The target was a ubiquitin-like domain-containing protein from the intestinal fluke Echinostoma caproni, and the sequence used may represent a single domain of it.

Target sequence: MRVFVKRFEIDRREAHVDADATVADLGNEVRKLWQVPPTHQVHVINGDMVMNPSDKLSFYGIRDGSILNVDFTSFN

The site lay mostly across strands and neighbouring loops, where exposed hydrophobic side chains were mixed with charged ones. The binder was a 124-residue nanobody (VHH).

Starting design: QVQLVESGGGLVQPGGSLRLSCAASGFTSNNVYIAWFRQAPGKEREGVSWLRLGTGSTTYVDSVKDRFTISRHNANNTVYLQMNMLKPEDTAIYYCAALLSIIRGRYYRRTTYWGQGTQVTVSS

Co-folded model of the target and the binder:
């Protein structure tokens, strides 16, 4: 399953995950795509809502070709 | 409050260089991008370059890649855009912007702050 992930209006990248993947699984792909350092948490966002990492993507209706926002925050 | 003040614009010949400065203040965290946008007459404002304060990571649009460099100087809290090999197509008003995000519980908010802009004109 292809999911397009974007940061603001900066850039957009293609992530590949299993159809039964969790939000955390997508977050791990996002971490690889932008080389996010371990000092930062990856957030996967649908509209104005931060998705729960333990949920399946399908719970949010995410399918092949879906577009999601991402953001990175420091733990402190 | 977030404040952005641009400077360094001017008139330059093709092939010349300019350095733009953005004095940025009022951030409560490093979870922010400082960015340069530009708007040519009759065109939409477009992104040029972005710097992530927390990581120092930089991004450029293809049309300025290898000619422009975004950087920062922590002592001044200032972000720079070094523009080399300038072309007439680079003529625009250049804006500094701060792209902030806030996560509160499960809610996500994005806010953009804009400077007033500085004119860059590339002409013989």
């Amino acid at each position: 399953m292809r999911v397009f992930v974007k940061r603001f209006e900066i850039d957009r990248r293609e992530a590949h995950v299993d159809a039964d993947a969790t939000v955390a699984d997508l977050g791990n792909e996002v971490r690889k795509l932008w080389q996010v350092p371990p000092t930062h948490q990856v957030h996967v966002i649908n509209g104005d809502m931060v998705m729960n990492p333990s949920d399946k993507l399908s719970f949010y209706g995410i399918r092949d070709g879906s577009i999601l926002n991402v953001d990175f925050t420091s733990f402190n | 409050q977030v404040q952005l003040v641009e400077s360094g614009g001017g008139l330059v010949q093709p092939g010349g260089s300019l350095r733009l400065s953005c004095a940025a203040s009022g951030f409560t965290s490093n979870n922010v991008y400082i960015a340069w946008f530009r708007q040519a007459p009759g065109k939409e404002r477009e992104g040029v370059s972005w710097l992530r304060l927390g990581t120092g990571s930089t991004t450029y649009v293809d049309s300025v890649k290898d000619r422009f460099t975004i950087s920062r100087h922590n002592a001044n809290n200032t972000v720079y855009l070094q523009m080399n090999m300038l072309k007439p197509e680079d003529t625009a008003i250049y804006y500094c912007a701060a792209l902030l995000s806030i996560i509160r519980g499960r809610y996500y908010r994005r806010t953009t702050y804009w400077g007033q802009g500085t004119q860059v004109t590339v002409s013989s």

Every structure and binding outcome here came from prediction, and none was measured. Residues are numbered sequentially along each chain, not by an antibody scheme.

At the start, all three of the binder's recognition loops reached the target. CDR1 and CDR2 met the region around target Arg7 and Ile10, with further contacts near Asp71 to Thr73. CDR3 stretched from target Phe8 to the loop containing Asp48, Met49 and Val50. A script chose the mutations, and each variant was made from the running best, initially the starting design.

The first variant carried p.Tyr33Leu in CDR1 and scored far below the running best. The tyrosine had hydrogen-bonded to target Arg7 and rested against Arg7, Phe8 and Ile10. Leucine is hydrophobic but offers neither a flat ring nor a hydroxyl, and either loss could have mattered. The variant could not be placed reliably on the target, so its contacts were unknown.

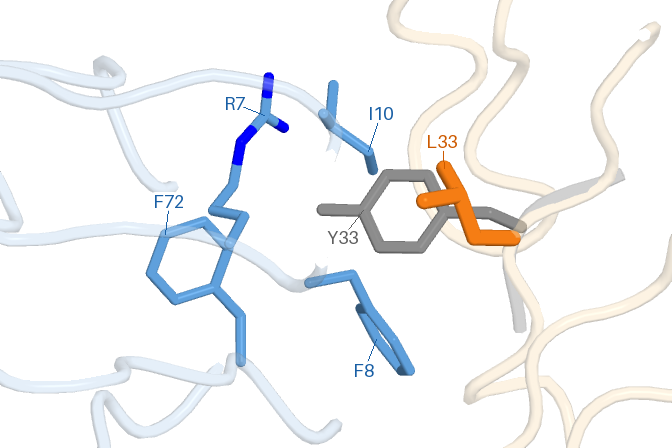
Binder p.Tyr33Leu is overlaid on the earlier pose, with the old side chain gray, the new one orange, and target Arg7, Phe8, Ile10 and Phe72 blue. Throughout, dashed lines are the polar contacts of just the one model drawn; the text goes by what most predictions agree on, which may be fewer bonds.

With p.Ser101Gly, p.Arg106Lys and p.Tyr108His together in CDR3, computed binding went down sharply. Binder Ser101 had hydrogen-bonded to target Asp71, and Arg106 to target Tyr60 and the Val50 backbone. Binder Tyr108 had covered target Ile45, Asp48 and Asp71. The mutations removed a hydroxyl, shortened a basic side chain and shrank a ring, but no dependable complex emerged to suggest which mattered most.

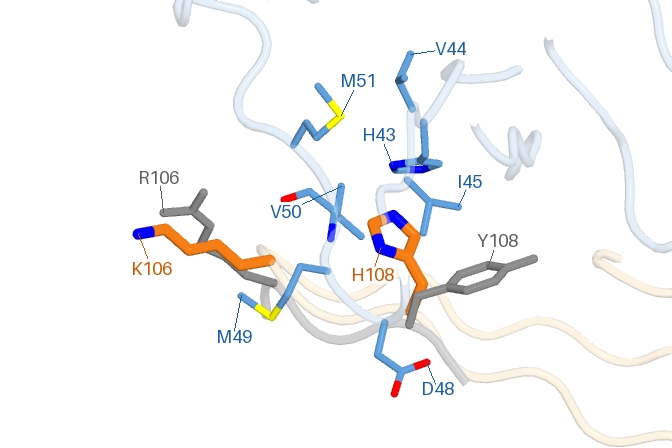
Binder p.Tyr108His and p.Arg106Lys are superimposed on the earlier pose near target Ile45, Asp48, Met49 and Val50.

The single CDR3 mutation p.Tyr108Arg scored far below the running best. Besides its ring contacts, the tyrosine had made a backbone-to-backbone hydrogen bond with target Asp48. Arginine might seem suited to the nearby aspartates, yet the model found no convincing placement for this variant. A broad ring was perhaps a better cover for hydrophobic target Ile45 than a flexible, charged chain.

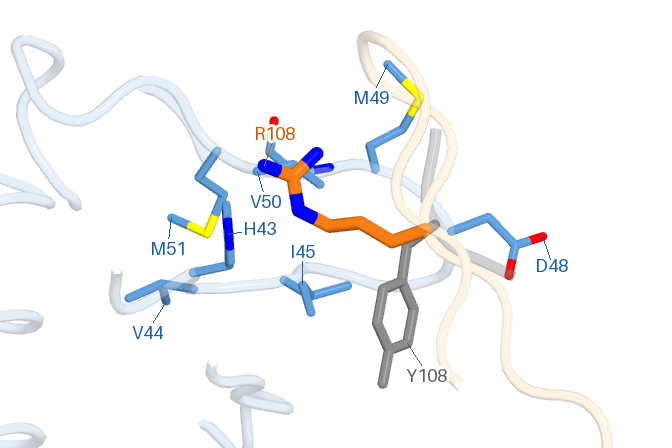
Binder p.Tyr108Arg is laid over the earlier pose beside target His43, Ile45 and Asp48.

Combining p.Tyr33Phe, p.Thr59Pro and p.Arg106His, one in each CDR, sent computed binding far down. Binder Tyr33 and Thr59 had both hydrogen-bonded to target Arg7, and neither replacement has a hydroxyl. Proline also restricts the backbone, while histidine lacks the reach that arginine had towards target Tyr60. The binding geometry became uncertain, and these possible causes could not be separated.

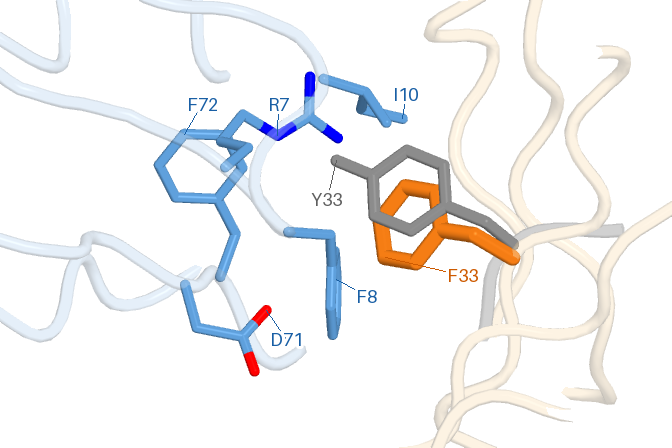
Binder p.Tyr33Phe is shown with target Arg7, Phe8, Ile10, Asp71 and Phe72.

At the start of CDR3, p.Leu99Val brought a large drop in computed binding. The leucine had nestled against target Phe8 and Ile10, whereas the valine variant had no trustworthy arrangement on the target. Valine is shorter and branches closer to the backbone, so this hydrophobic patch may have required leucine's reach and shape.

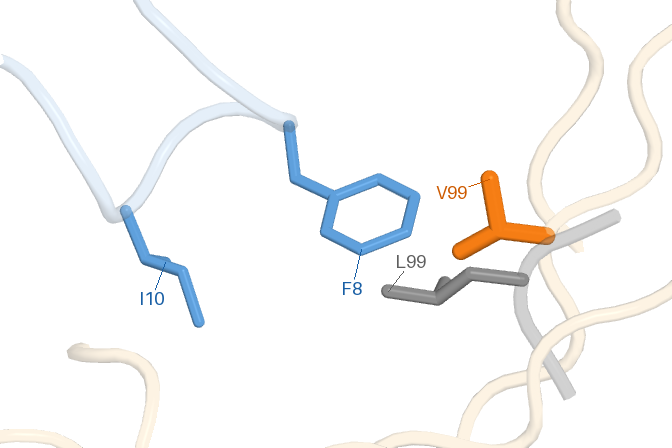
Binder p.Leu99Val appears next to target Phe8 and Ile10.

A variant with p.Tyr33Met in CDR1 and p.Arg106Glu and p.Tyr107Leu in CDR3 scored far below the running best. It gave up two rings, one against target Arg7, Phe8 and Ile10 and the other against target Met49. It also introduced a negative charge beside the loop bearing target Asp48. Any of these could have hurt, and the predicted complex was too uncertain to interpret.

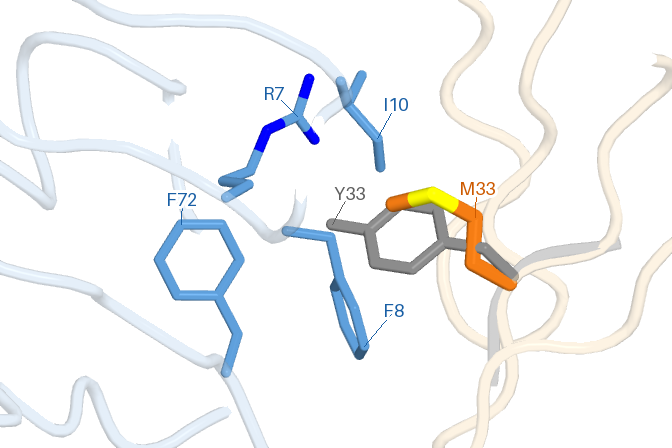
Binder p.Tyr33Met is overlaid on the earlier pose among target Arg7, Phe8, Ile10 and Phe72.

Computed binding went down with p.Thr55Gly in CDR2. The threonine had leaned on target Pro37 and His40, while glycine made no lasting contact. Elsewhere, new contacts formed with target Ile10, Asp11 and Asp71, but binder Asn31 left target Thr73, Tyr33 left target Ile10, and Arg52 lost its hydrogen bond to the target Phe72 backbone. The gains apparently did not compensate for these losses and a possibly looser loop.

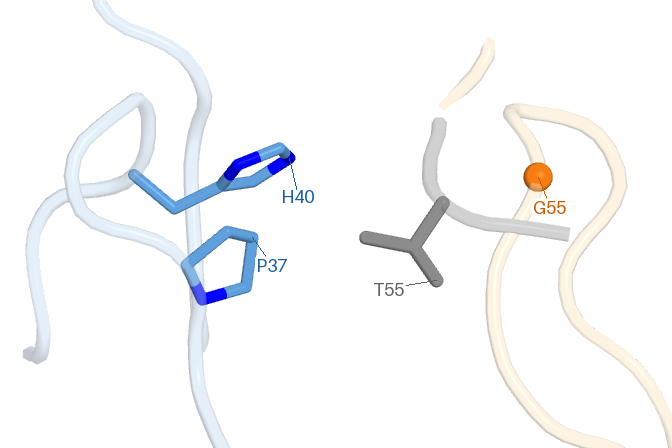
Binder p.Thr55Gly is shown beside target Pro37 and His40.

The CDR3 mutation p.Ile103Tyr scored far below the running best. Isoleucine had fitted against target His43 and Val50, and with tyrosine the binder had no well-defined position. The longer, more polar side chain may have been hard to accommodate there.

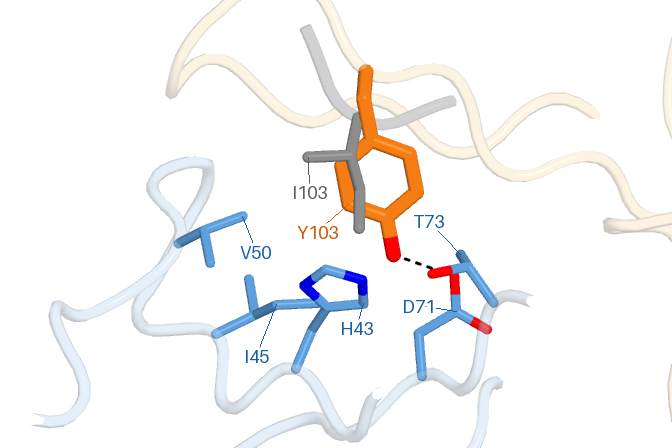
Binder p.Ile103Tyr is drawn with target His43, Ile45, Val50, Asp71 and Thr73.

When p.Arg52Met in CDR2 was joined by p.Ser101Gly and p.Ile103Val in CDR3, computed binding fell steeply. Binder Arg52 had formed a salt bridge with target Asp71, and binder Ser101 had hydrogen-bonded to the same residue. Neither replacement could supply those side-chain interactions, and valine offered less surface to target His43 and Val50. No reliable complex was obtained, and the drop could not be assigned to one mutation.

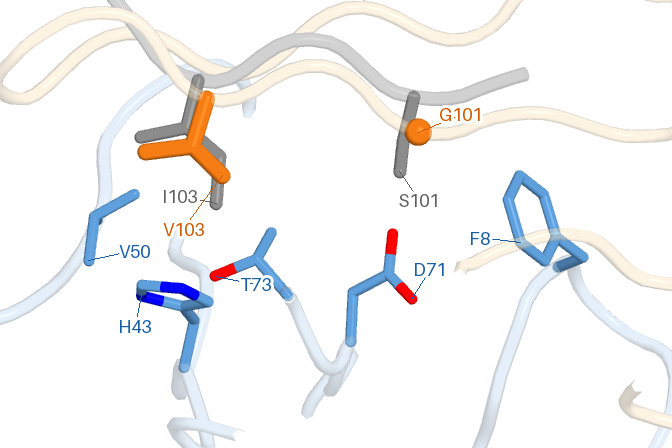
Binder p.Ile103Val and p.Ser101Gly appear with target Phe8, His43, Val50 and Asp71.

A variant combining p.Ser29Phe, p.Arg52Trp and p.Arg110Thr, one in each CDR, scored above the running best and replaced it. Binder position 52 exchanged its salt bridge with target Asp71 and its hydrogen bond to the Phe72 backbone for packing against target Arg7 and Phe72. Tryptophan's broad ring is a good partner for both arginine and aromatic side chains. Binder position 29 had no persistent contact before or after, and position 110 stayed against target Phe8.

The surrounding contacts shifted too. Binder Asn31 moved from target Thr73 to a hydrogen bond with the Phe72 backbone, Tyr33 traded target Ile10 for packing and a hydrogen bond with Asp11, and binder Thr59 lost its bond to target Arg7. All three mutations were carried forward, although this comparison could not divide the credit.

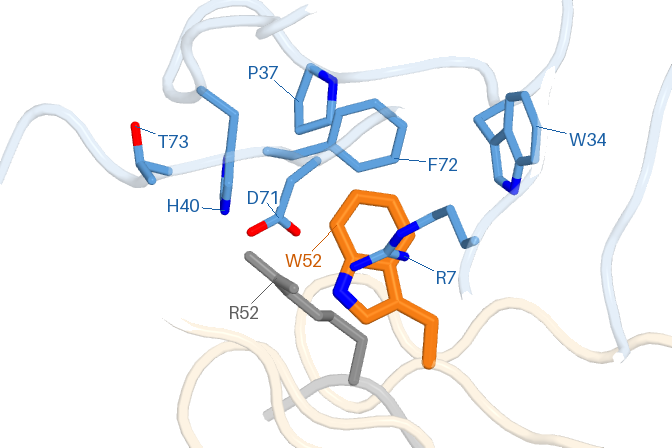
Binder p.Arg52Trp is shown among target Arg7, Trp34, Pro37, Asp71 and Phe72.

The reversion p.Trp52Arg, made alone, sent computed binding down. Arginine recovered the salt bridge to target Asp71 and the hydrogen bond to the Phe72 backbone. However, binder Asn31 lost its own bond to that backbone, and binder Tyr33 lost its packing against target Arg7 and its bond to Asp11. This isolated tryptophan as the better residue in this background, and it was retained. Its packing, with the neighbouring contacts it allowed, seemed to be worth more than the salt bridge.

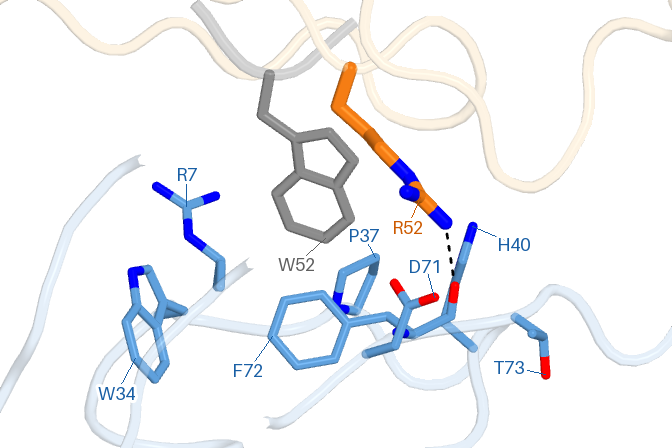
Binder p.Trp52Arg is drawn with target Arg7, Trp34, His40, Asp71 and Phe72.

With p.Gly54Ser in CDR2, computed binding went up, and the variant became the running best. Glycine had made no consistent contact, and serine only grazed target His40. Meanwhile, binder Tyr33 lost its hydrogen bond to target Arg7. These contacts did little to explain the gain, though serine may have steadied the loop while offering histidine a small polar partner.

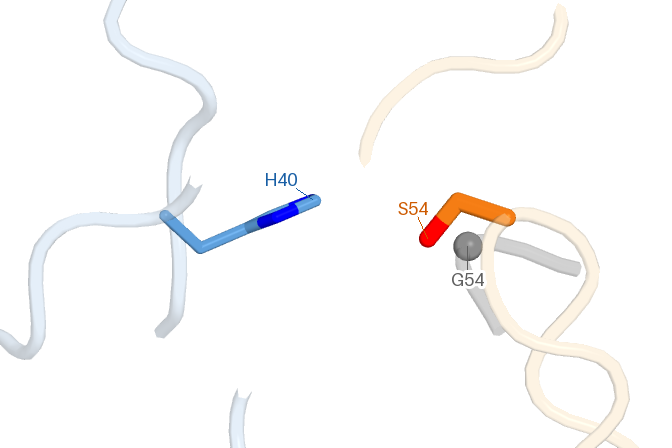
Binder p.Gly54Ser appears beside target His40.

The adjacent mutation p.Leu53Ser scored above the running best and was carried forward. Neither leucine nor serine held a steady contact with the target, so the interface gave no direct explanation. An effect on the shape of CDR2, next to binder Trp52, was one possibility.

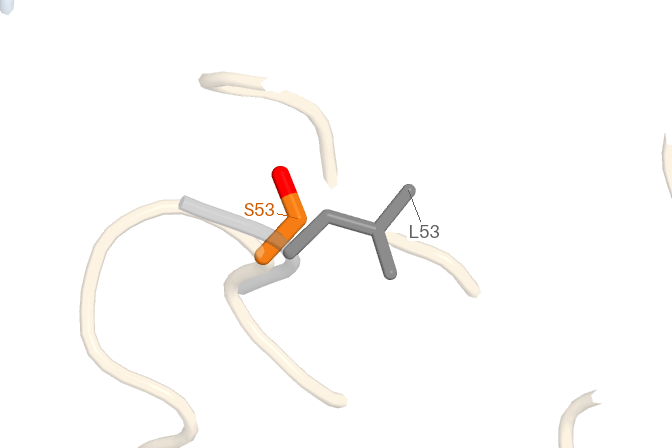
Binder p.Leu53Ser is shown with no target residue near enough to draw.

Computed binding went far down with p.Ser101Phe in CDR3. In the running best, this serine lay against target Phe8 and hydrogen-bonded to Asp71. Phenylalanine could in principle have paired with the target's ring, but the variant yielded no credible docking arrangement. Added bulk and the missing hydroxyl were both plausible causes, and the latter would also fit the earlier variants containing glycine here.

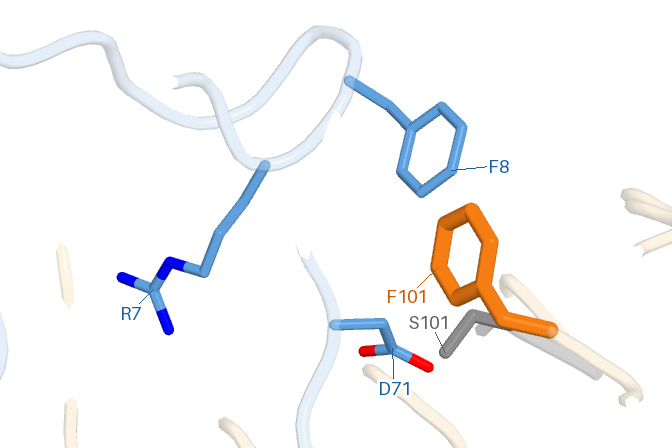
Binder p.Ser101Phe is drawn near target Arg7, Phe8 and Asp71.

Further along CDR3, p.Tyr107Phe left computed binding essentially unchanged. Phenylalanine rested on target Met49 just as tyrosine had, suggesting that the hydroxyl contributed little. The running best kept its tyrosine.

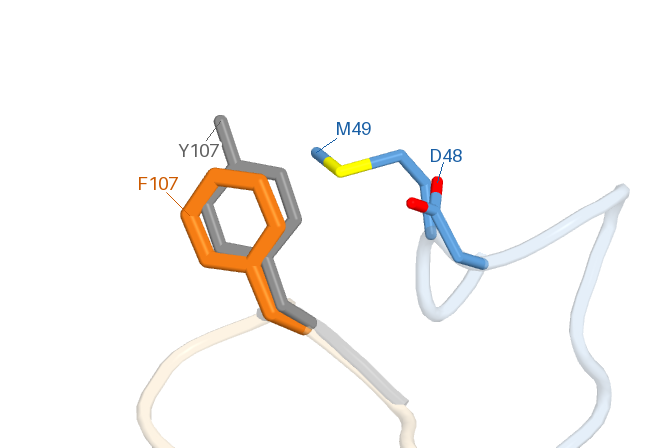
Binder p.Tyr107Phe appears alongside target Asp48 and Met49.

In CDR1, p.Tyr33Val scored far below the running best. By this stage the tyrosine lay against target Arg7, Phe8 and Asp11 and hydrogen-bonded to Asp11 and Trp34. Valine retained only the Phe8 contact. Binder Asn31 also lost its hydrogen bond to target Arg7, Trp52 its contact with target Trp34, and Ile103 its contact with target Asp71. Losses across all three loops suggested that the tyrosine helped to seat the whole binder.

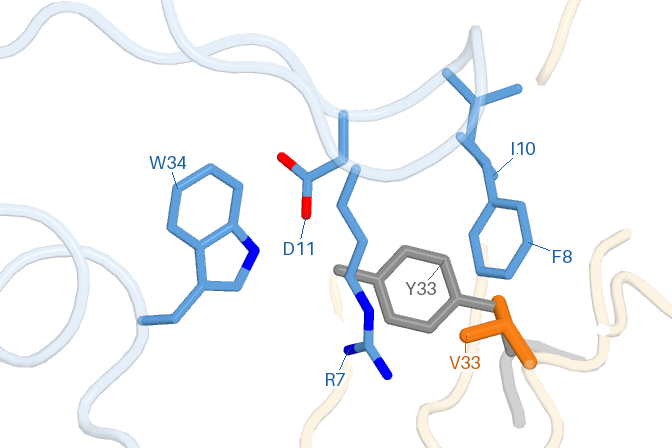
Binder p.Tyr33Val is shown with target Arg7, Phe8, Ile10, Asp11 and Trp34.

The CDR3 variant p.Leu100Thr scored about level with the running best and was not adopted. Both side chains merely brushed target Phe8, which probably explained the tolerance. A backbone hydrogen bond appeared between binder Asn31 and target Arg7 without evident benefit.

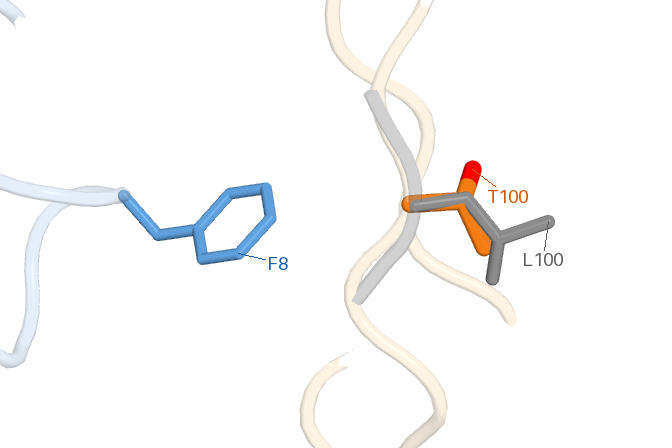
Binder p.Leu100Thr is drawn next to target Phe8.

When p.Tyr108Arg was applied to the current running best, computed binding went down. This time the complex could be interpreted. Arginine kept the contacts with target Ile45 and Asn69 and the backbone pairing with Asp48, and added a salt bridge to Asp48 and a hydrogen bond to the Gly47 backbone. Binder Trp52 also reached target Pro37. However, binder positions 108 and 103 both stopped packing against target Asp71. As at position 52, aromatic packing appeared to outweigh added polar bonds.

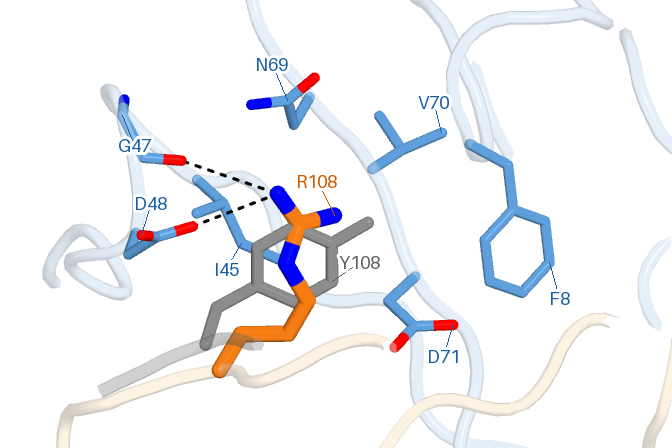
Binder p.Tyr108Arg appears among target Ile45, Gly47, Asp48, Asn69 and Asp71.

The overall best was the design obtained with p.Leu53Ser, which also carried p.Ser29Phe, p.Arg52Trp, p.Gly54Ser and p.Arg110Thr. It scored far above the starting design, and its interface was predicted with confidence.

Final design: QVQLVESGGGLVQPGGSLRLSCAASGFTFNNVYIAWFRQAPGKEREGVSWLWSSTGSTTYVDSVKDRFTISRHNANNTVYLQMNMLKPEDTAIYYCAALLSIIRGRYYRTTTYWGQGTQVTVSS

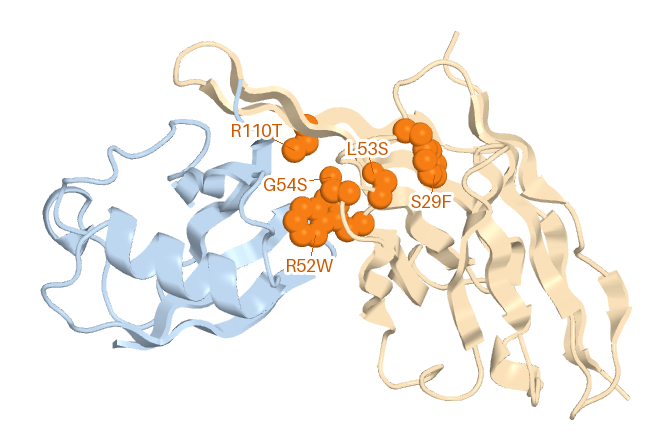
The whole final complex is shown with the target pale blue, the binder pale orange, and side chains that differ from the start as orange spheres.

Taken together, the predictions favored aromatic side chains at three binder positions. Tyr33 combined packing around target Arg7 and Phe8 with hydrogen bonds to Asp11 and Trp34. Binder Trp52 lay against target Arg7, Trp34, Val36 and Phe72, and binder Tyr108 covered target Ile45, Asp48, Asn69 and Asp71. Between them, the models preferred closely sized residues: leucine at 99 against target Phe8 and Ile10, a small hydrogen-bonding serine at 101 for target Asp71, and isoleucine at 103 against target His43 and Val50. The backbones of binder residues 106 and 108 paired with those of target Val50 and Asp48, while either tyrosine or phenylalanine served at 107.

In CDR2, the predictions favored small polar residues after the tryptophan: serine at 53 despite its lack of contact, serine at 54, which hydrogen-bonded to target His40 in the final model, and threonine at 55 against target Pro37. They disfavored aliphatic replacements at 33, shorter side chains at 55 and 99, large rings at 101 and 103, and giving up the ring at 52 or 108 for arginine, even when a salt bridge formed in return.